A glutamate projects from a helix of our target, and an antibody loop curls around it, offering hydrogen bonds from backbone and side chains alike. The target is 4a-hydroxytetrahydrobiopterin dehydratase from Flavobacteriales, and the binder is an antibody Fv. Nothing here has been assayed: every structure and every effect on binding is a model's prediction.

Here is the target: MSTSKGWSEEQGRLRKELNFKNFEMAVDYINKVAQLAEQHNHHPKIINTYNQVNLELWTHDENAITELDWKLAKAIDELDVNFE

And here is the starting antibody: VH: EVQLQQSGAELVKPGASVKLSCKASGYTFTDHHMHWVKQRPGRGLEWIGRIRPSDGKTKYNLKFKSKATLTVDKPSSTAYMQLSSLTSEDSAVYYCARARRYFVHSPEYWGQGTTLTVSS VL: QAVVTQESALTTSPGETVTLTCRSSTGAIGPNIIANWVQEKPRHLFTGLIGGDDLRFPGVPARFSGSLIGNKAALTITGAQTEDEAIYFCALAHKGLIVFGGGTKLTVL

Predicted starting complex, target first:
């Protein structure tokens, strides 16, 4: 069972936590996020521990959240709907 | 209420410099980027650059990099733009525009504009 | 440097839906480009409408919406009002640099 929480705005970062049934599903999700990141030329911090994936988005040269982070977050959220 | 009060009209000679001001009120000055925009009479807009008030970090349109210098004074919540080596091409209305927090590329509130006339 | 192109003028009537478009000379507006919309009313009254492609700023009427359509950014006014008569500028941000379009004069008759 895959579960996710919405994006939280914490310390200048957008953060999202997802839990998957197993490691293979978590890695599949990471690969889809990576494809979006390349399309956007905007790359999240991705932390994976077994079935858990934590995403952090911010714009490095602004050291802050910008519109680019929100655009990528929206695209990533559409994966959540389609993945399940 | 967010307000951006710009300095009054300027009439200056070619070759001089001028420093335009934009006093912000109604919000936390250091939380929002400030943009500067040029408008020639009756025509479109040119983006000059932006400044992050918290640390003074700037980004400029390459066209204006040697013309404009953006600064801030945090205690007075005031943004400044200095224009150097003025020519008739610099005659325009200049605006400051505050971005929404976290939407640093999206000017939201605009000042009333400052008219600059460069005349010999 | 990119040129950002908008319709020079459009005419609509109260209650109609009108769409203003914005395109870049360098091609399609990809996901790494941010579109913004600004309204200019008489006496240099500028108001931001849309940021981040589709985020309506607080206080902007719900009839205004932003989107990306194929190669272009679009501002749609659903049910235009007479007070919407104004000049509308799009601005495209790429790598932190912003380029404004020439503006579209919208007439509401």
């Amino acid at each position: 069972m895959s579960t996710s929480k919405g994006w939280s705005e914490e310390q200048g970062r957008l953060r999202k936590e997802l839990n998957f049934k197993n490691f293979e599903m978590a890695v599949d999700y990471i690969n889809k996020v990576a494809q979006l990141a390349e399309q956007h030329n905007h790359h999240p911090k991705i932390i994976n521990t077994y079935n858990q994936v934590n995403l952090e988005l911010w714009t490095h040269d602004e050291n802050a959240i910008t519109e680019l982070d929100w655009k990528l977050a929206k695209a990533i959220d559409e994966l959540d709907v389609n993945f399940e | 209420e967010v307000q951006l009060q710009q300095s009054g009209a300027e009439l200056v000679k070619p070759g001089a410099s001028v420093k335009l001001s934009c006093k912000a009120s109604g919000y936390t000055f250091t939380d929002h980027h400030m943009h500067w925009v040029k408008q020639r009479p009756g025509r479109g807009l040119e983006w000059i650059g932006r400044i992050r008030p918290s640390d003074g970090k700037t980004k400029y349109n390459l066209k204006f990099k040697s013309k404009a210098t953006l600064t801030v004074d945090k205690p007075s919540s005031t943004a400044y733009m200095q224009l150097s080596s003025l020519t008739s091409e610099d005659s325009a209305v200049y605006y400051c525009a505050r971005a929404r927090r976290y939407f640093v590329h999206s000017p939201e509130y605009w000042g009333q504009g400052t008219t600059l006339t460069v005349s010999s | 440097q990119a040129v950002v192109t908008q319709e020079s003028a459009l005419t609509t009537s109260p209650g109609e839906t009108v769409t203003l478009t914005c395109r870049s000379s360098t091609g399609a507006i990809g996901p790494n480009i941010i579109a913004n919309w600004v309204q200019e009313k008489p006496r240099h009254l500028f108001t931001g409408l849309i940021g981040g492609d589709d985020l309506r700023f607080p206080g902007v009427p719900a009839r205004f919406s932003g989107s990306l359509i194929g190669n272009k950014a679009a501002l749609t006014i659903t049910g235009a009002q007479t007070e919407d008569e104004a000049i509308y500028f799009c601005a495209l941000a790429h790598k932190g640099l912003i380029v404004f379009g020439g503006g579209t004069k919208l007439t509401v008759l």

Numbering runs sequentially along each chain. I call antibody residues heavy-chain or light-chain, and all others belong to the target.

Our glutamate is E67, and the loop is CDR-H3, from heavy-chain Y102 to S106. To one side, basic heavy-chain residues meet the target's D61 and E62. To the other, light-chain aspartates meet the target's K71 and K74. A script picks the replacements, and each variant is built on the running best and compared with it.

We begin with light-chain G52L, in CDR-L2, where the glycine only grazes the target's E67. The calculation favors this variant, and it becomes the running best. The leucine packs against E67, probably filling space that glycine leaves empty. The gain comes even though heavy-chain Y102 loses its packing with the target's I65 and its backbone hydrogen bond to E67.

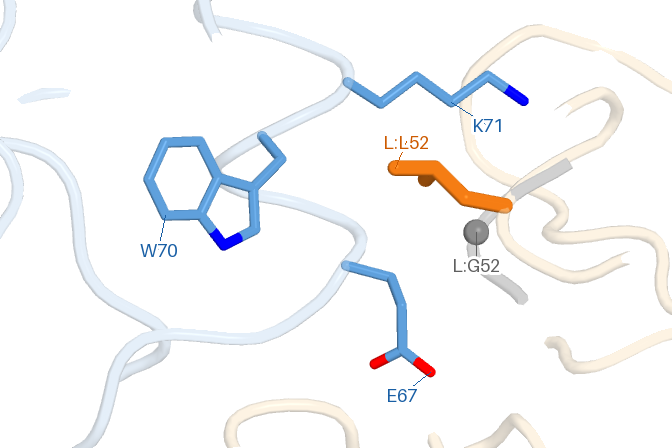
Light-chain G52L is shown with target E67, W70 and K71, with the old side chain gray, the new one orange and the target's residues blue. In every panel, a dashed line is a polar contact in that particular model; a bond that most other predictions lack is treated as absent in the text.

Next is heavy-chain H105F. The histidine lies against the target's E67 and hydrogen-bonds to it through both backbone and side chain. This variant is also favored, and we carry it forward. Phenylalanine gives up the side-chain bond, keeps the backbone one, and spreads across the target's T66, E67 and L68, while heavy-chain Y102 settles against I65 and W70. Broader packing seems to be worth more here than the lost polar contact.

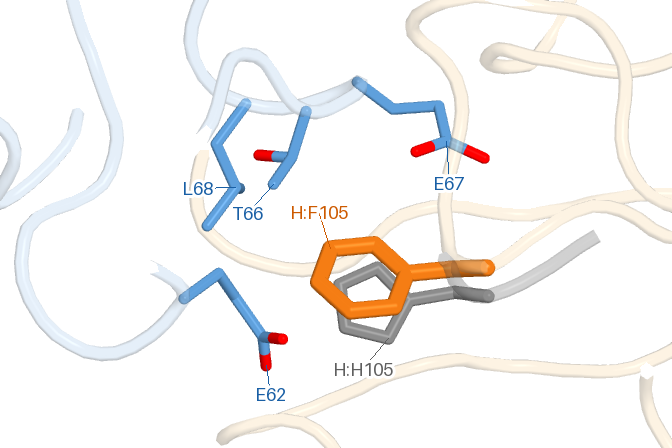
Heavy-chain H105F is shown with target E62, T66, E67 and L68.

Now take light-chain N32S and L55M together. The asparagine brushes the target's H40 and L68, and the leucine has no lasting contact. The calculation sees little difference, so the running best stands. Serine also skims N41, but its contacts remain faint, and methionine finds no partner.

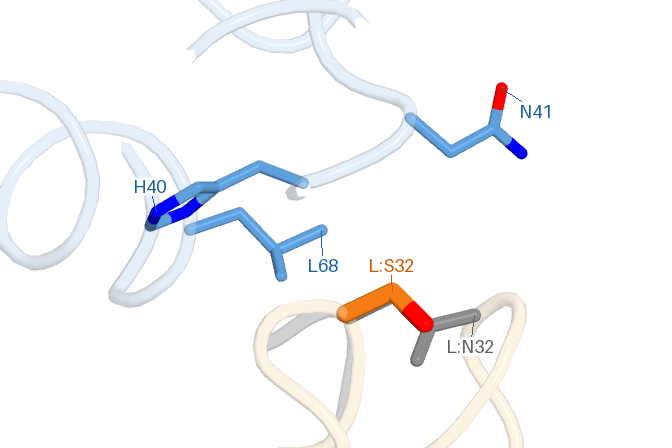
Light-chain N32S is shown with target H40, N41 and L68.

The next variant combines heavy-chain R100E with light-chain L52Q and D54Y. The arginine has no steady partner, the leucine rests on the target's E67, W70 and K71, and the aspartate forms a salt bridge with K74. The combination is strongly disfavored, and the model cannot place the antibody reliably. Losing nonpolar packing and a charge pair while adding acid near an acidic site could explain that, but we cannot divide the blame.

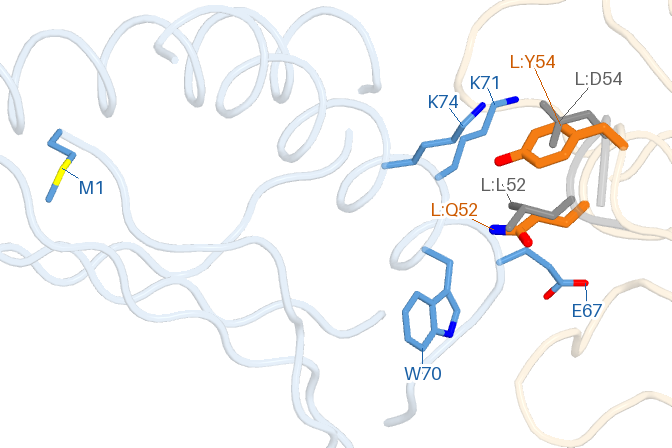
Light-chain L52Q and D54Y are shown with target E67, W70, K71 and K74.

What about light-chain N32S alone, at its glancing contact with the target's H40 and L68? It is neither favored nor disfavored, and we leave it behind. Serine brushes the same residues, so one small polar side chain apparently serves as well as the other.

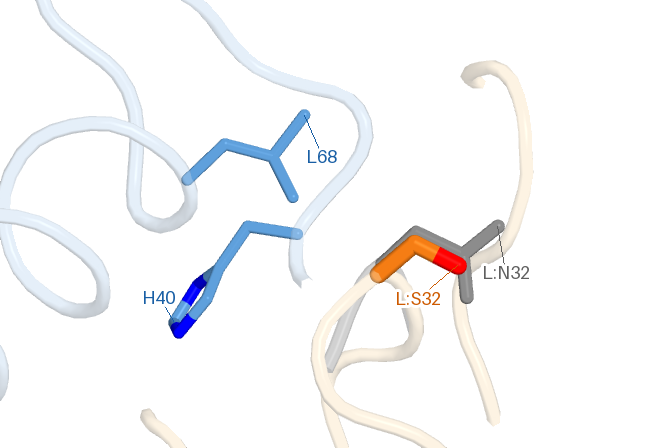
Light-chain N32S appears beside target H40 and L68.

We move to CDR-H2 for heavy-chain K59R. This lysine pairs with the target's D61 in the starting design, but has no stable contact in the running best. The variant comes out about level and is not kept. Arginine does form a salt bridge with the target's E62, but heavy-chain R50 already pairs with that glutamate, so another partner may add little.

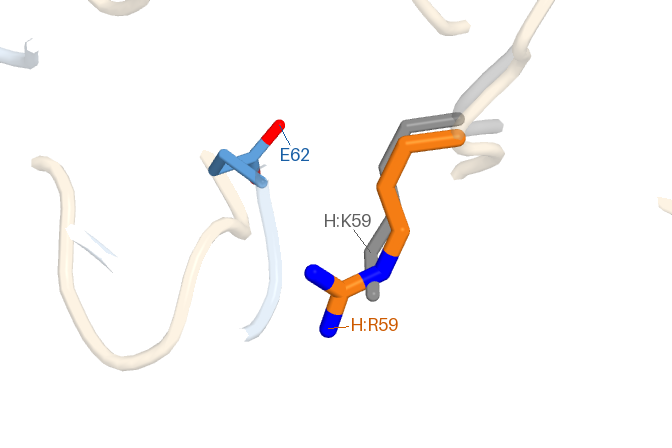
Heavy-chain K59R is shown with target E62.

Consider heavy-chain R52Y, F103E and F105H. The arginine hydrogen-bonds to the backbone of the target's E62, and the phenylalanines between them cover T66, E67, L68 and W70. The calculation strongly disfavors this variant and gives no trustworthy pose. We already know that histidine is the less favored residue at heavy-chain 105, and a new glutamate beside the target's E67 would probably be repelled, though each replacement's share is unknown.

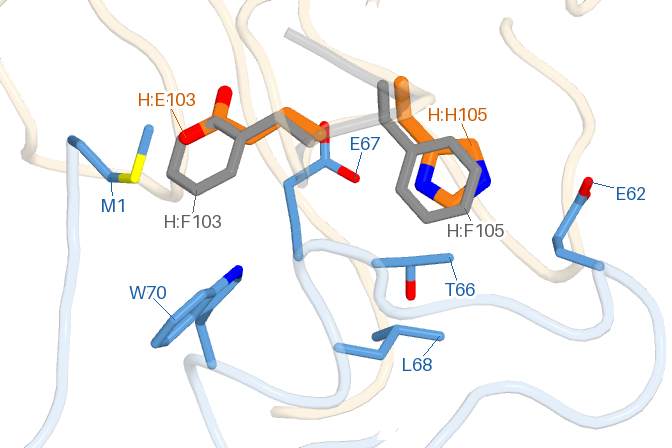
Heavy-chain F105H and F103E are shown with target E62, T66, E67, L68 and W70.

Now heavy-chain H33N and K59R join light-chain N32S. The histidine's initial hydrogen bond to the target's E62 is absent in the running best, the lysine is unengaged, and the asparagine skims H40 and L68. The calculation has no real preference, and nothing is carried forward. The new asparagine makes no steady contact, the arginine only grazes E62, and the serine stays loosely near H40 and its neighbours.

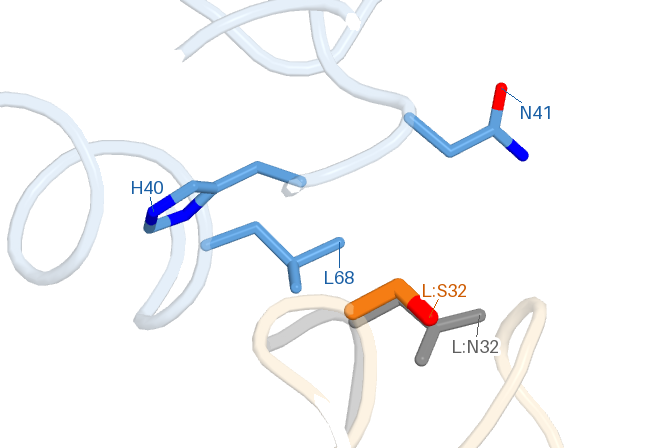
Light-chain N32S is drawn near target H40, N41 and L68.

Heavy-chain R100A trims a CDR-H3 arginine that has no regular contact with the target. The result is essentially a tie, so the arginine stays. Alanine makes no contact either, which suggests that neither the length nor the charge is needed here.

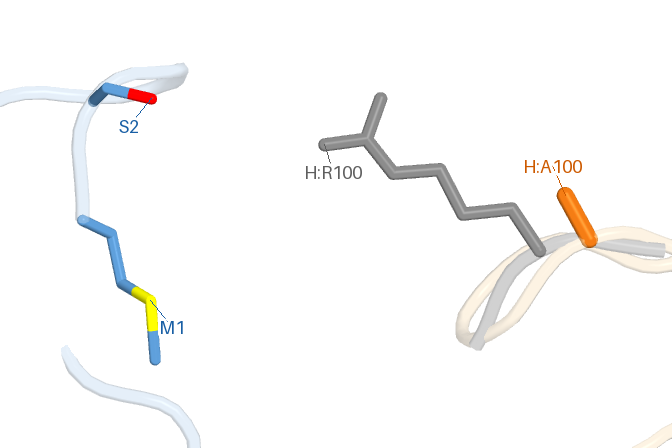
Heavy-chain R100A is shown with target M1 and S2.

Then come heavy-chain R50Y and Y102L with light-chain I34D. The arginine pairs with the target's E62, the tyrosine lies against E9, I65 and W70, and the isoleucine against E67, L68 and K71. This set is heavily disfavored. The new tyrosine offers E62 a hydrogen bond in place of a salt bridge, the leucine misses I65, and the aspartate puts negative charge beside E67. Heavy-chain F105 also comes away from the target's T66 and L68. Repulsion and thinner packing are both plausible causes.

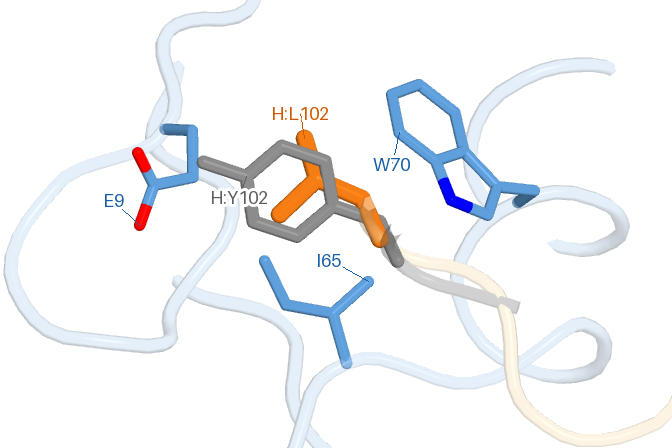
Heavy-chain Y102L is shown with target E9, I65 and W70.

Suppose we pair heavy-chain K59R with light-chain N32S, replacing the unengaged lysine and the asparagine that brushes the target's H40 and L68. The calculation is indifferent, and the running best is unchanged. Arginine bridges to E62 and serine touches lightly, so two individually neutral replacements stay neutral together.

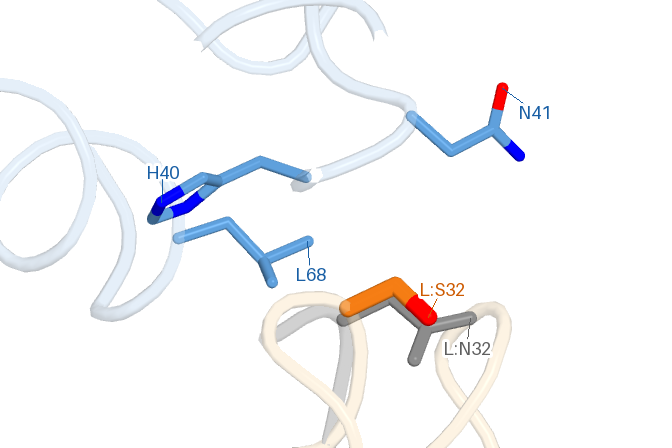
Light-chain N32S appears with target H40, N41 and L68.

Another variant brings together heavy-chain R100Y and light-chain G30T and N32S. The arginine has no steady contact, the glycine just reaches the target's K71, and the asparagine grazes H40 and L68. This one is favored by the calculation, and all three replacements enter the running best.

Serine now packs against the target's H40, while threonine still only grazes K71 and tyrosine finds no partner. Elsewhere, heavy-chain R52 gains a salt bridge to the target's E62, and heavy-chain R101 gains one to E9, although some CDR-H3 packing on W70 and T66 is lost. The benefit may be indirect, through how the loops sit, and no single replacement can claim it.

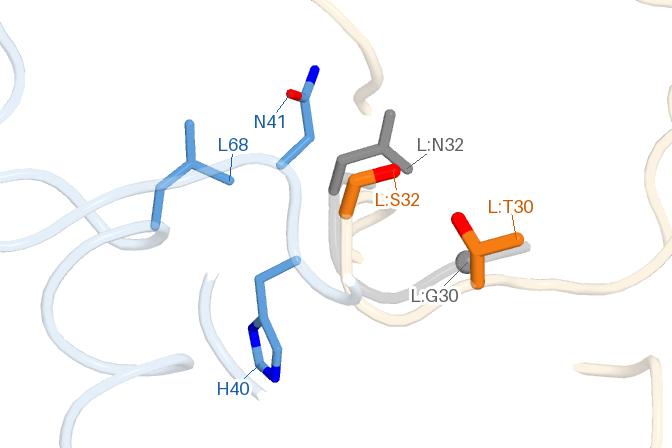
Light-chain N32S and G30T are shown with target H40, N41 and L68.

Light-chain I34R replaces the isoleucine that now rests on the target's E67 and L68. It is disfavored by a wide margin. Despite its positive charge, arginine forms no salt bridge with E67 and lies along L68 and K71 instead. Heavy-chain R101 and Y102 both lose hold of the target's E9. This position probably needs a compact nonpolar side chain, with a long charged one unsettling the neighbouring loop.

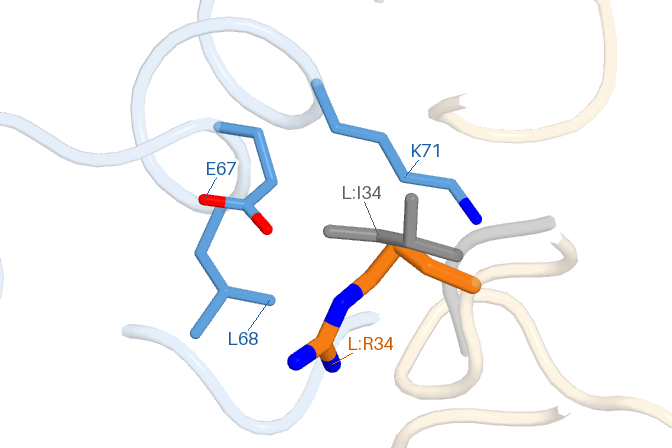
Light-chain I34R is shown with target E67, L68 and K71.

In CDR-H3 we try heavy-chain F105K and S106R. Both original residues hydrogen-bond to the target's E67, and the phenylalanine also covers E67 and L68. The calculation disfavors the pair. The antibody shifts, neither new residue holds a contact, and heavy-chain Y102 leaves the target's E9 and I65, while heavy-chain Y100 reaches E67. Opposite charge alone seems a poor substitute for a loop that fits around the glutamate.

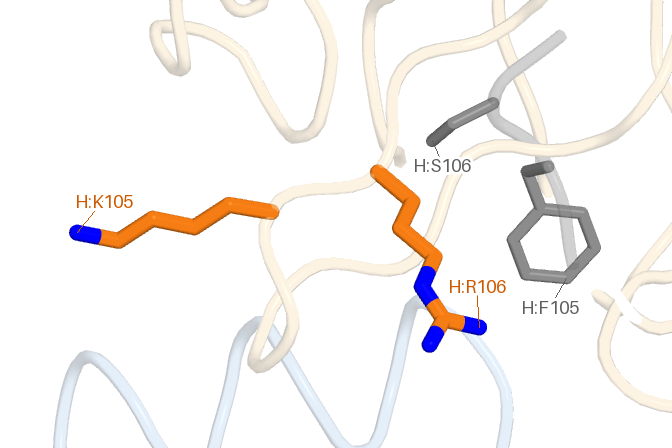
Heavy-chain F105K and S106R are shown with the old binder laid onto the new pose and no target residue close enough to draw.

With heavy-chain R101Y, we replace the arginine that pairs with the target's E9. This variant is disfavored. Tyrosine makes no steady contact, so the missing salt bridge is the simplest explanation.

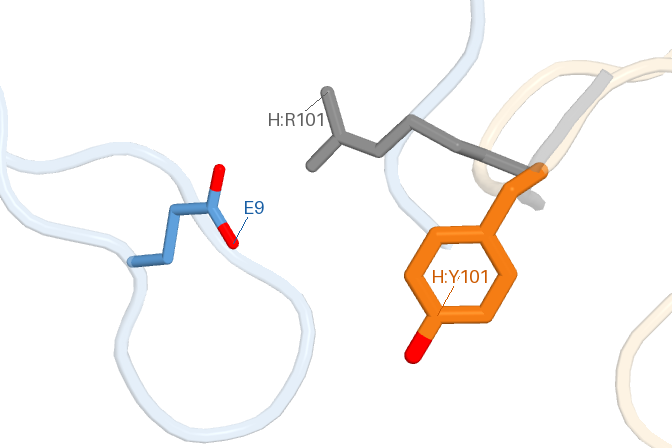
Heavy-chain R101Y is shown with target E9.

Heavy-chain R101F puts a different ring in place of that same partner of the target's E9. It too is disfavored, and we keep the arginine. Phenylalanine does not engage the target, and amid other small rearrangements heavy-chain R52 loses its salt bridge to E62. Both aromatic results point to the value of the charge pair with E9.

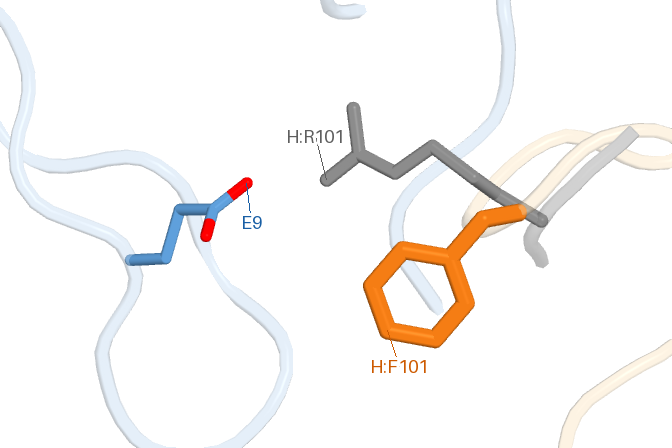
Heavy-chain R101F is shown with target E9.

The next variant combines heavy-chain F103H with light-chain P31S and I34D. The phenylalanine lies on the target's E67 and W70, the proline on Q39 and H40 with a backbone hydrogen bond to K71, and the isoleucine on E67 and L68. The calculation strongly disfavors the set and finds no dependable pose, so the running best stands. Making these nonpolar side chains polar, with acid again beside E67, probably removes too much support.

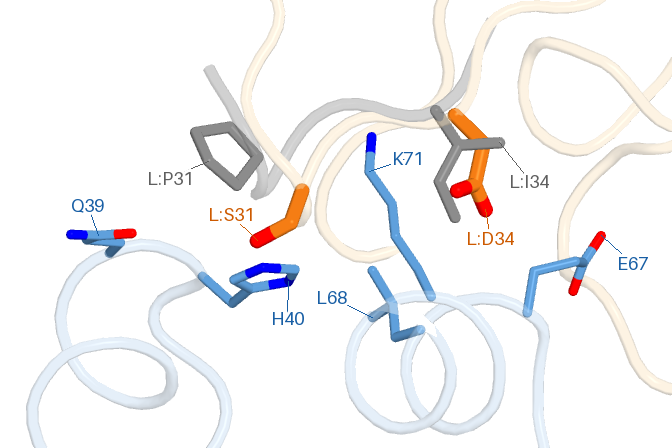
Light-chain P31S and I34D are shown with target Q39, H40, E67, L68 and K71, with the variant laid onto the earlier design's pose.

Now take heavy-chain H33N with light-chain I98L. The histidine at this point just brushes the target's E62, and the isoleucine, in CDR-L3, has no lasting contact. The calculation favors the pair, and both are kept. Neither new residue steadily touches the target, though heavy-chain K57 gains packing against E62. The contacts do not really explain this result. Heavy-chain H33N makes no evident difference in its earlier combination, but the background has changed, so we cannot credit either replacement alone.

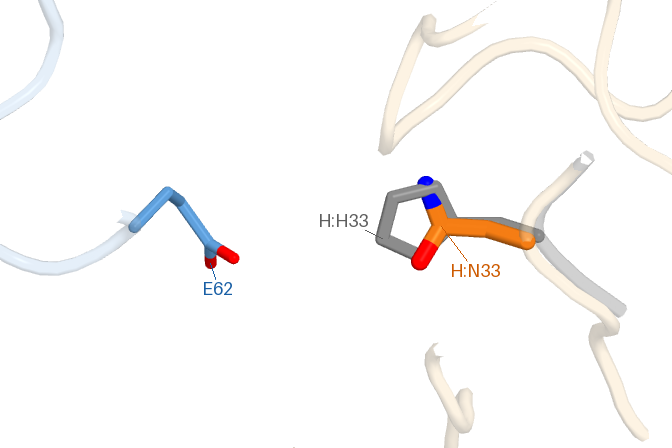
Heavy-chain H33N is shown with target E62.

That variant is the overall best, and the calculation strongly favors it over the start, with a confidently predicted interface. It carries heavy-chain H33N, R100Y and H105F, and light-chain G30T, N32S, G52L and I98L.

Here is its sequence: VH: EVQLQQSGAELVKPGASVKLSCKASGYTFTDHNMHWVKQRPGRGLEWIGRIRPSDGKTKYNLKFKSKATLTVDKPSSTAYMQLSSLTSEDSAVYYCARAYRYFVFSPEYWGQGTTLTVSS VL: QAVVTQESALTTSPGETVTLTCRSSTGAITPSIIANWVQEKPRHLFTGLIGLDDLRFPGVPARFSGSLIGNKAALTITGAQTEDEAIYFCALAHKGLLVFGGGTKLTVL

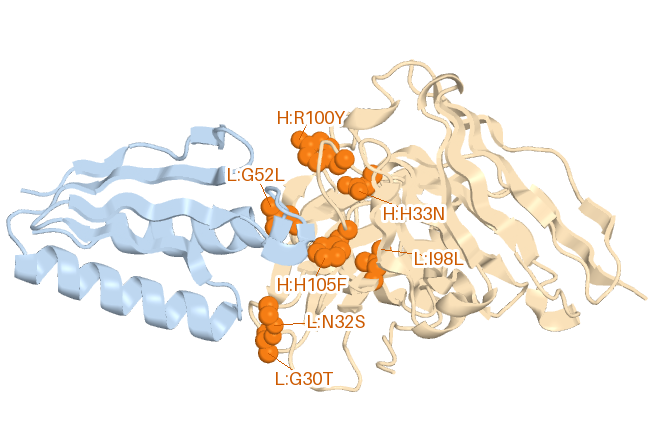
The whole final complex is shown with the target pale blue, the binder pale orange and the side chains that differ from the start as orange spheres.

So what does this target want? The predictions favor holding its E67 with hydrogen bonds from the backbone of heavy-chain V104, F105 and S106 and from that serine's hydroxyl. Around it they favor nonpolar packing: phenylalanine at heavy-chain 105, leucine at light-chain 52 and isoleucine at light-chain 34. Heavy-chain Y102 and F103 and light-chain P31 extend that surface, though they are tested only in combinations.

At the edges, the predictions favor matched charges, most clearly heavy-chain R101 against the target's E9. The best design also keeps heavy-chain R50 and R52 against E62, and light-chain D53 and D54 against K71 and K74. An extra arginine near E62 brings no predicted gain. What the predictions advise against is removing the established charge pairs, or putting charged side chains of either sign into the close packing around E67.